User: What surface does this 68-residue minibinder cover on its target, a bacterial nucleotidyltransferase domain-containing protein?

Target: MNANVLTKATDILKKAGCTEVYLFGSQATGHAHANSDVDLGVFGLSPSLFFRTHFELENALNMKVDLVDFDYERSFYEMLNSIGELKKIG

Starting binder: MTDKEIIEKALEILREKIKNMPKSTEEQAKVTRYFNQLIRFLEALGPDFKGKKNLVISMRAEFLRLIA

Here is the predicted structure of the unmutated complex.
């Protein structure tokens, strides 16, 4: 996945109000396939904006996106962080 | 998109994910997070959204059948 994809994703998420943006999953570990999701985790995103933001990401990136709200999925965030599988991108 | 259009699109996606749900624990967790996120969206809409209560009840029942 190229740096332009990550920059575009971060810009969209920051504009939507996210305070932190992370990449995880196969794109972060280097095991991505052609059909792999882009796995993104965020803090600070309003629940009312989640789906609009998710749909905007998929449209802008032309890729499948798994968007995770770490404000509500804290144990998942902490697990990924503890094993070093989070990459902060914004 | 209106809130109704968002809900209809998100529900279509959720039902498709459930139909095609992979056997892996990781993919089942993604479907669960998507379901939970849709519930959080509905709860954020406020008390006057028509049919919200029945929709939440229906969605929880469907989700429970999925994980049974």
């Amino acid at each position: 996945m190229n740096a332009n994809v990550l920059t575009k994703a971060t810009d969209i998420l920051k504009k939507a109000g996210c305070t932190e943006v992370y990449l995880f999953g196969s794109q972060a570990t280097g095991h991505a396939h052609a059909n792999s999701d882009v796995d993104l985790g965020v803090f600070g995103l309003s629940p009312s904006l989640f789906f609009r933001t998710h749909f905007e990401l998929e449209n802008a990136l032309n890729m499948k996106v798994d968007l995770v709200d770490f404000d509500y999925e804290r144990s998942f965030y902490e697990m990924l962080n503890s094993i070093g599988e989070l990459k902060k991108i914004g | 998109m209106t809130d109704k259009e968002i809900i209809e699109k998100a529900l279509e996606i959720l039902r498709e994910k459930i139909k095609n749900m992979p056997k892996s624990t990781e993919e089942q967790a993604k479907v669960t997070r998507y379901f939970n996120q849709l519930i959080r969206f509905l709860e954020a809409l406020g008390p006057d959204f028509k049919g919200k209560k029945n929709l939440v009840i229906s969605m929880r029942a469907e989700f429970l059948r999925l994980i049974a």

Expert: It covers an aromatic patch, target F50, F51 and F55, bordered by R52, and an acidic region that includes target D37, D39, D66 and E73. Binder helices 1 and 2 share the aromatic patch, and helix 2 also presents basic side chains to the acids. All structures and outcomes here are computed rather than measured, so real binding may differ. Each step is compared with the template, the best design so far.

User: How should F41Y rank against the starting binder?

Expert: Level with it in predicted binding. Binder F41, in helix 2, rests against target S48 and F51, and tyrosine keeps both contacts with a similar ring. Elsewhere, binder Y34 picks up target H54, while binder D3 loses its salt bridge to target R52. The start remains the template.

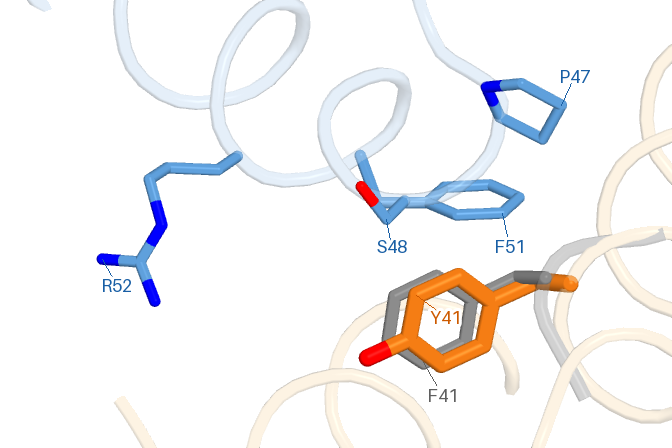
F41Y beside target P47, S48, F51 and R52, with the old side chain gray, the new one orange and target residues blue. In every panel, a dashed line is a polar contact in that particular model; only those that persist from model to model count as bonds in the text.

User: Should I expect Y34L to leave binding intact, or change it?

Expert: Expect it to stay intact. Tyrosine and leucine at this helix 2 position both lie against target F51, which suggests that an aliphatic side chain can supply the contact as well as a ring. The template keeps Y34.

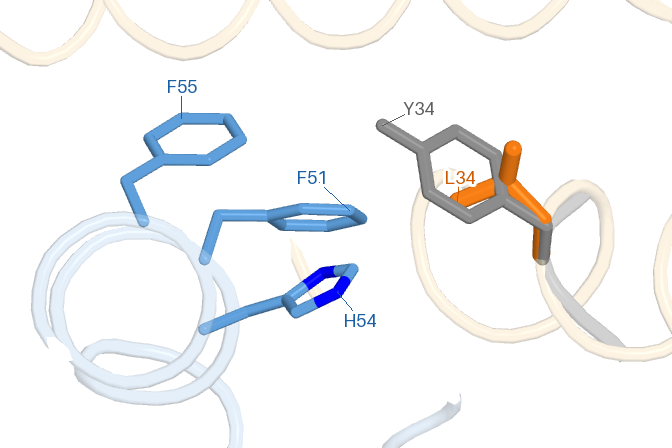
Y34L with target F51, H54 and F55.

User: Is F41Q better, worse or a tie?

Expert: A predicted tie. Glutamine retains the contacts with target S48 and F51, hydrogen bonds to their backbone and reaches target P47. Binder A44 also meets target S48, while binder M1 leaves target F55. The new polar contacts may compensate for the missing ring, but bring no net gain, so F41 stays.

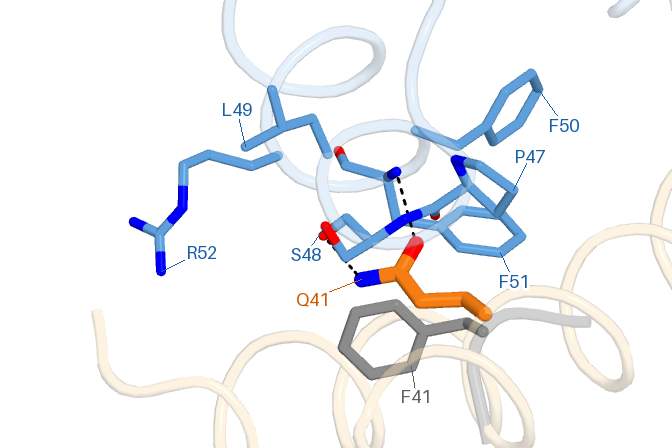
F41Q with target P47, S48, L49, F50, F51 and R52.

User: Where does E12R rank against the template?

Expert: Above it, by prediction. Neither glutamate nor arginine at this helix 1 position has a stable contact with the target, so contacts do not explain the gain. Reversing the charge might suit the target's acidic region at long range. E12R joins the template.

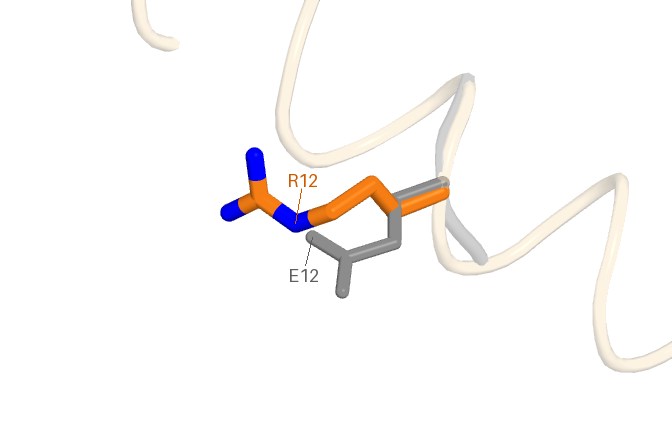
E12R, with no target residue close enough to draw.

User: Would S58E change binding?

Expert: It is expected to leave binding intact. Serine in helix 3 makes no lasting contact with the target, and neither does glutamate. The added negative charge appears tolerated here, and the mutation is not carried forward.

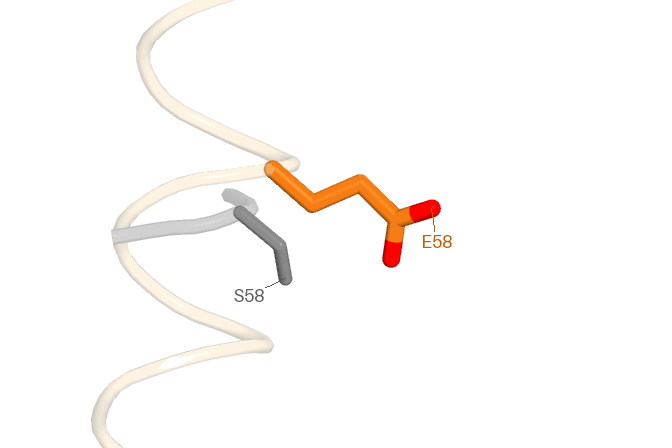
S58E, with the old binder laid onto the new pose and no target residue in drawing range.

User: Tag Q37K as better, worse or tie.

Expert: Worse, as modelled. Binder Q37, in helix 2, lies against target F50 and F51. Lysine keeps both contacts and adds a salt bridge to target D69. One possible reading is that shielding a charge from water beside those rings costs more than the bridge returns. The template keeps Q37.

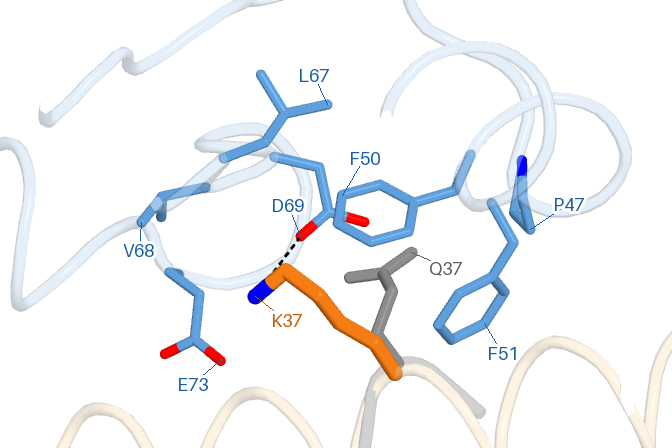
Q37K among target residues including F50, F51 and D69.

User: How does I18L compare with the template?

Expert: They are level in the prediction. This exchanges similar hydrophobic side chains in helix 1, and neither engages the target steadily. Binder E27 comes near target D37, putting two negative charges together without an evident net penalty. I18 stays.

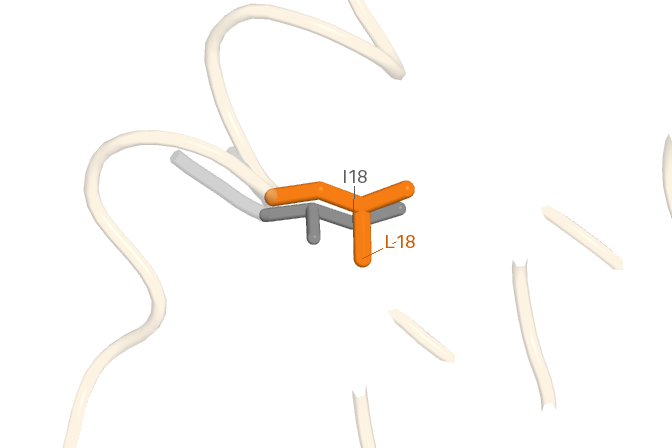
I18L, with no target residue near enough to show.

User: Should I expect R40Q to alter binding?

Expert: Yes, the predicted change is for the worse. Binder R40, in helix 2, leans on target Y72 and forms a salt bridge with target E73. Glutamine keeps only the Y72 contact, and binder E27 again approaches target D37. The lost bridge may contribute, or the amide may be a poorer partner for the tyrosine ring; this step cannot separate the two. R40 is retained.

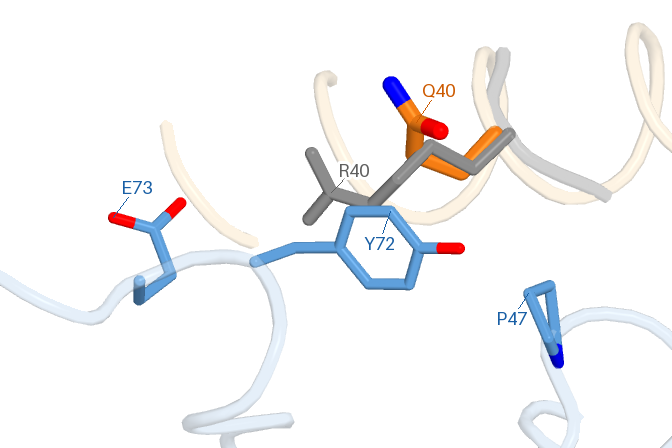
R40Q with target P47, Y72 and E73.

User: Better, worse or tie for D3E?

Expert: A computed tie. Aspartate in helix 1 pairs with target R52, whereas the longer glutamate finds no consistent partner. That bridge seems dispensable, as charge pairs exposed to water often are. The template keeps D3.

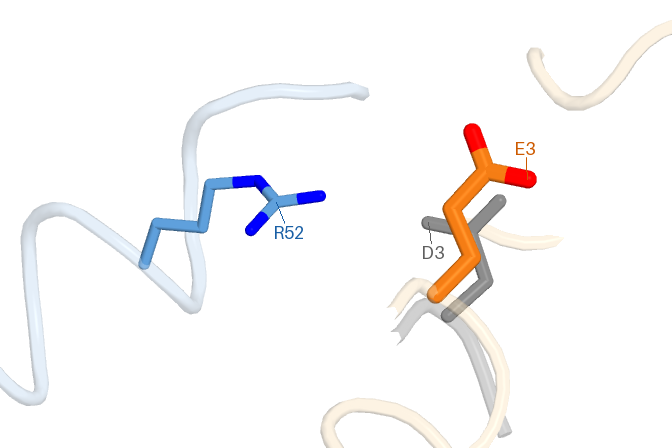
D3E beside target R52.

User: How should V56A be ranked?

Expert: Far above the template in predicted binding. Neither valine nor alanine at this helix 3 position holds a contact with the target, so the interface offers no direct explanation. Alanine favors helices more than branched valine does, and its smaller size might let the binder's helices settle differently. V56A is carried forward with E12R.

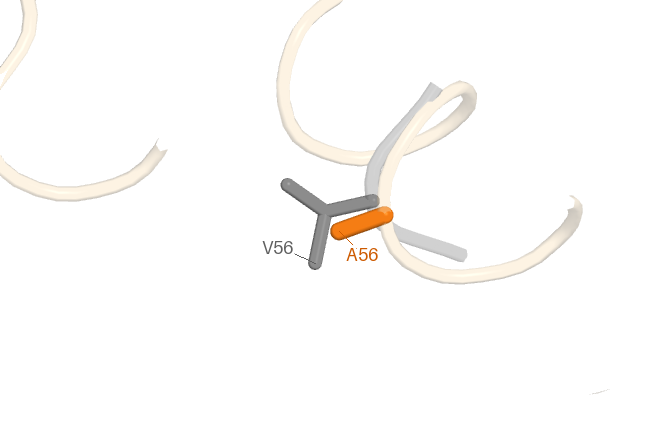
V56A, with no target residue within drawing distance.

User: Does T25K leave binding intact?

Expert: No, it is predicted to weaken it. Neither residue has a persistent target contact, so the cause is unclear. Threonine near the beginning of a helix, here helix 2, can stabilize the first turn, and lysine may do that less well. T25 stays.

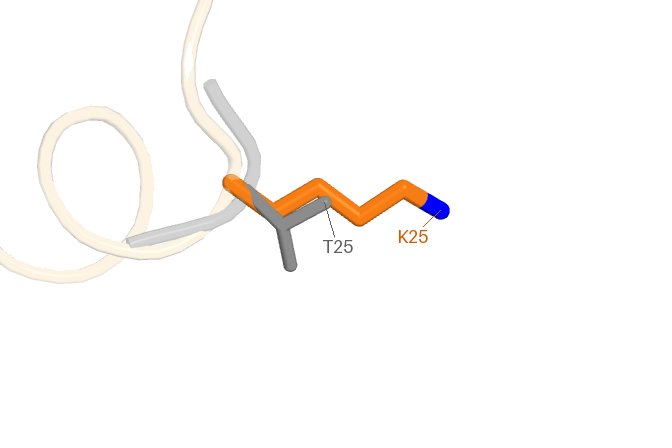
T25K, with no target residue close enough to appear.

User: Which tag fits I6F: better, worse or tie?

Expert: Worse, by a large predicted margin. Binder I6, in helix 1, fits against target F51 and R52. Phenylalanine keeps R52 but trades F51 for F55, and binder M1 loses both its backbone hydrogen bond to target R52 and its contact with target F55. The ring is probably too bulky for this spot and unsettles the binder's N-terminus. The template keeps I6.

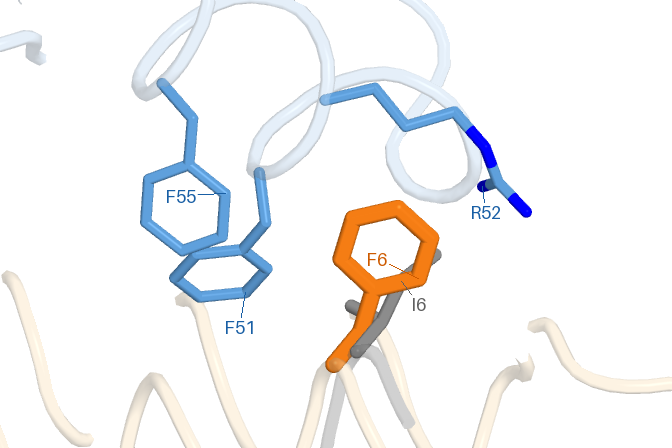
I6F with target F51, R52 and F55.

User: Where would you place N54D relative to the template?

Expert: Level with it, as computed. Aspartate adds a charge in helix 3 while keeping nearly the shape of asparagine, and neither side chain settles against the target. The template is unchanged.

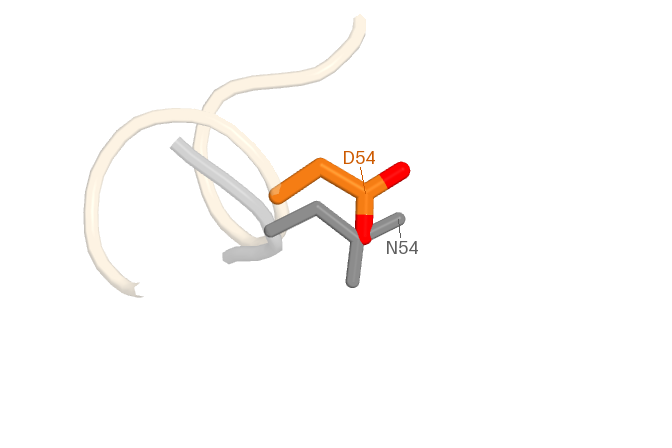
N54D, with no target residue in drawing range.

User: Should I expect N36Y to preserve binding, or change it?

Expert: Expect a change for the worse. Binder N36, in helix 2, only grazes target E73, and tyrosine finds no stable contact at all. Binder E27 nears target D37, but that also happens in the I18L tie. The contacts explain little, though the ring may fit poorly at the edge of the interface. N36 stays.

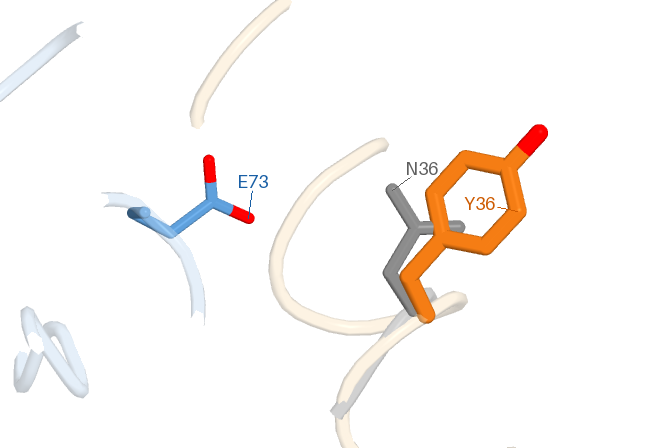
N36Y beside target E73.

User: Would you tag L14G better, worse or tie?

Expert: Better, according to the prediction. Neither residue at this helix 1 position contacts the target steadily. Elsewhere, binder A44 gains contacts with target P47 and S48, while binder M1 leaves target F55 and binder R33 leaves target V68. Removing the leucine may let the helices shift against the target. Glycine usually destabilizes helices, so this is unlikely to generalize. L14G enters the template.

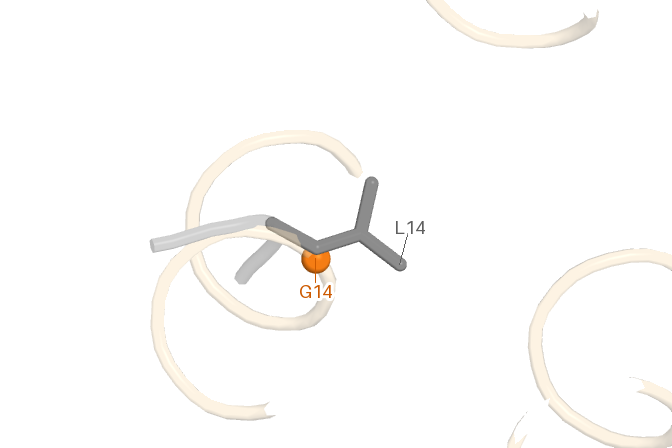
L14G, with no target residue near enough to draw.

User: How does K9M rank against that template?

Expert: Level in modelled binding. Lysine and methionine in helix 1 both lie along target F55, suggesting that the contact relies on the nonpolar length of the side chain more than on charge. Binder Q37 also picks up target D69. K9 is retained.

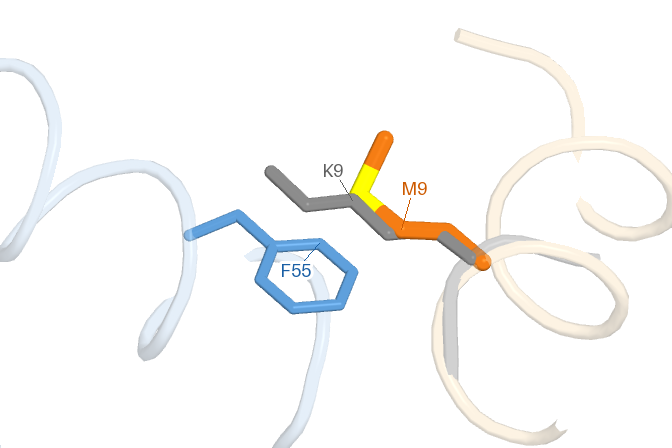
K9M beside target F55.

User: Would R40H change binding or leave it intact?

Expert: It is predicted to leave it intact. Histidine in helix 2 keeps the contact with target Y72 and loses the salt bridge to target E73. Glutamine does the same and fares worse, so the bridge alone seems insufficient to explain the difference. Arginine and histidine may both stack better on tyrosine, although the two mutations are made on different templates. R40 stays.

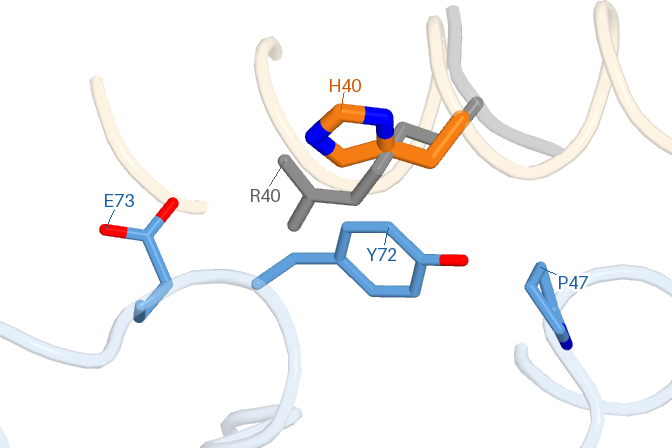
R40H with target P47, Y72 and E73.

User: Which design is best overall?

Expert: The one carrying E12R, L14G and V56A. Its predicted binding is far better than that of the start, and its interface is modelled with confidence.

Final binder: MTDKEIIEKALRIGREKIKNMPKSTEEQAKVTRYFNQLIRFLEALGPDFKGKKNLAISMRAEFLRLIA

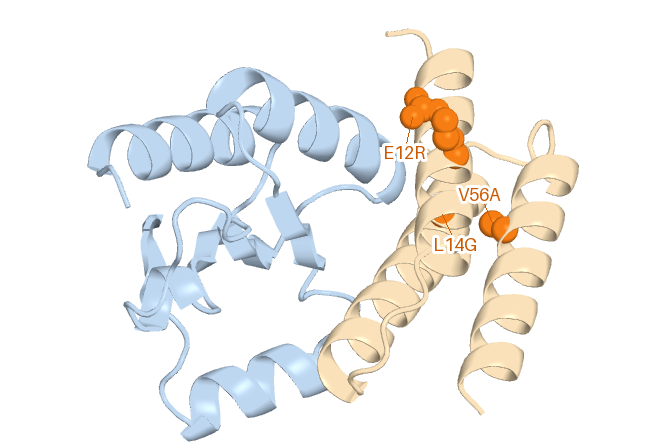
The whole final complex, with the target pale blue, the binder pale orange and side chains that differ from the start as orange spheres.

User: What does this target want from a binder?

Expert: The predictions favor close, largely nonpolar coverage of the aromatic patch. Binder I6, A10, Y34, Q37, L38 and F41 surround target F51, while binder I6, K9 and I13 cover target F55. Isoleucine is strongly preferred to phenylalanine at binder position 6, and neutral glutamine is preferred to lysine at 37. Other positions are more tolerant: 9 accepts methionine, 34 leucine, and 41 tyrosine or glutamine.

Around that patch, binder position 40 favors arginine or histidine over glutamine against target Y72. In the final model, binder K30 pairs with target D39, binder R33 rests on target E73 and F76, and binder A44 meets target P47 and S48, though no mutation tests these positions. Binder M1 and D3 engage target R52. Salt bridges alone are a poor guide, since a design can lose one and tie, or gain one and rank lower.

The predictions also disfavor lysine at binder position 25 and tyrosine at 36. They favor arginine at 12, glycine at 14 and especially alanine at 56, none in steady contact with the target, which suggests that the charge and packing behind the binding face deserve attention too.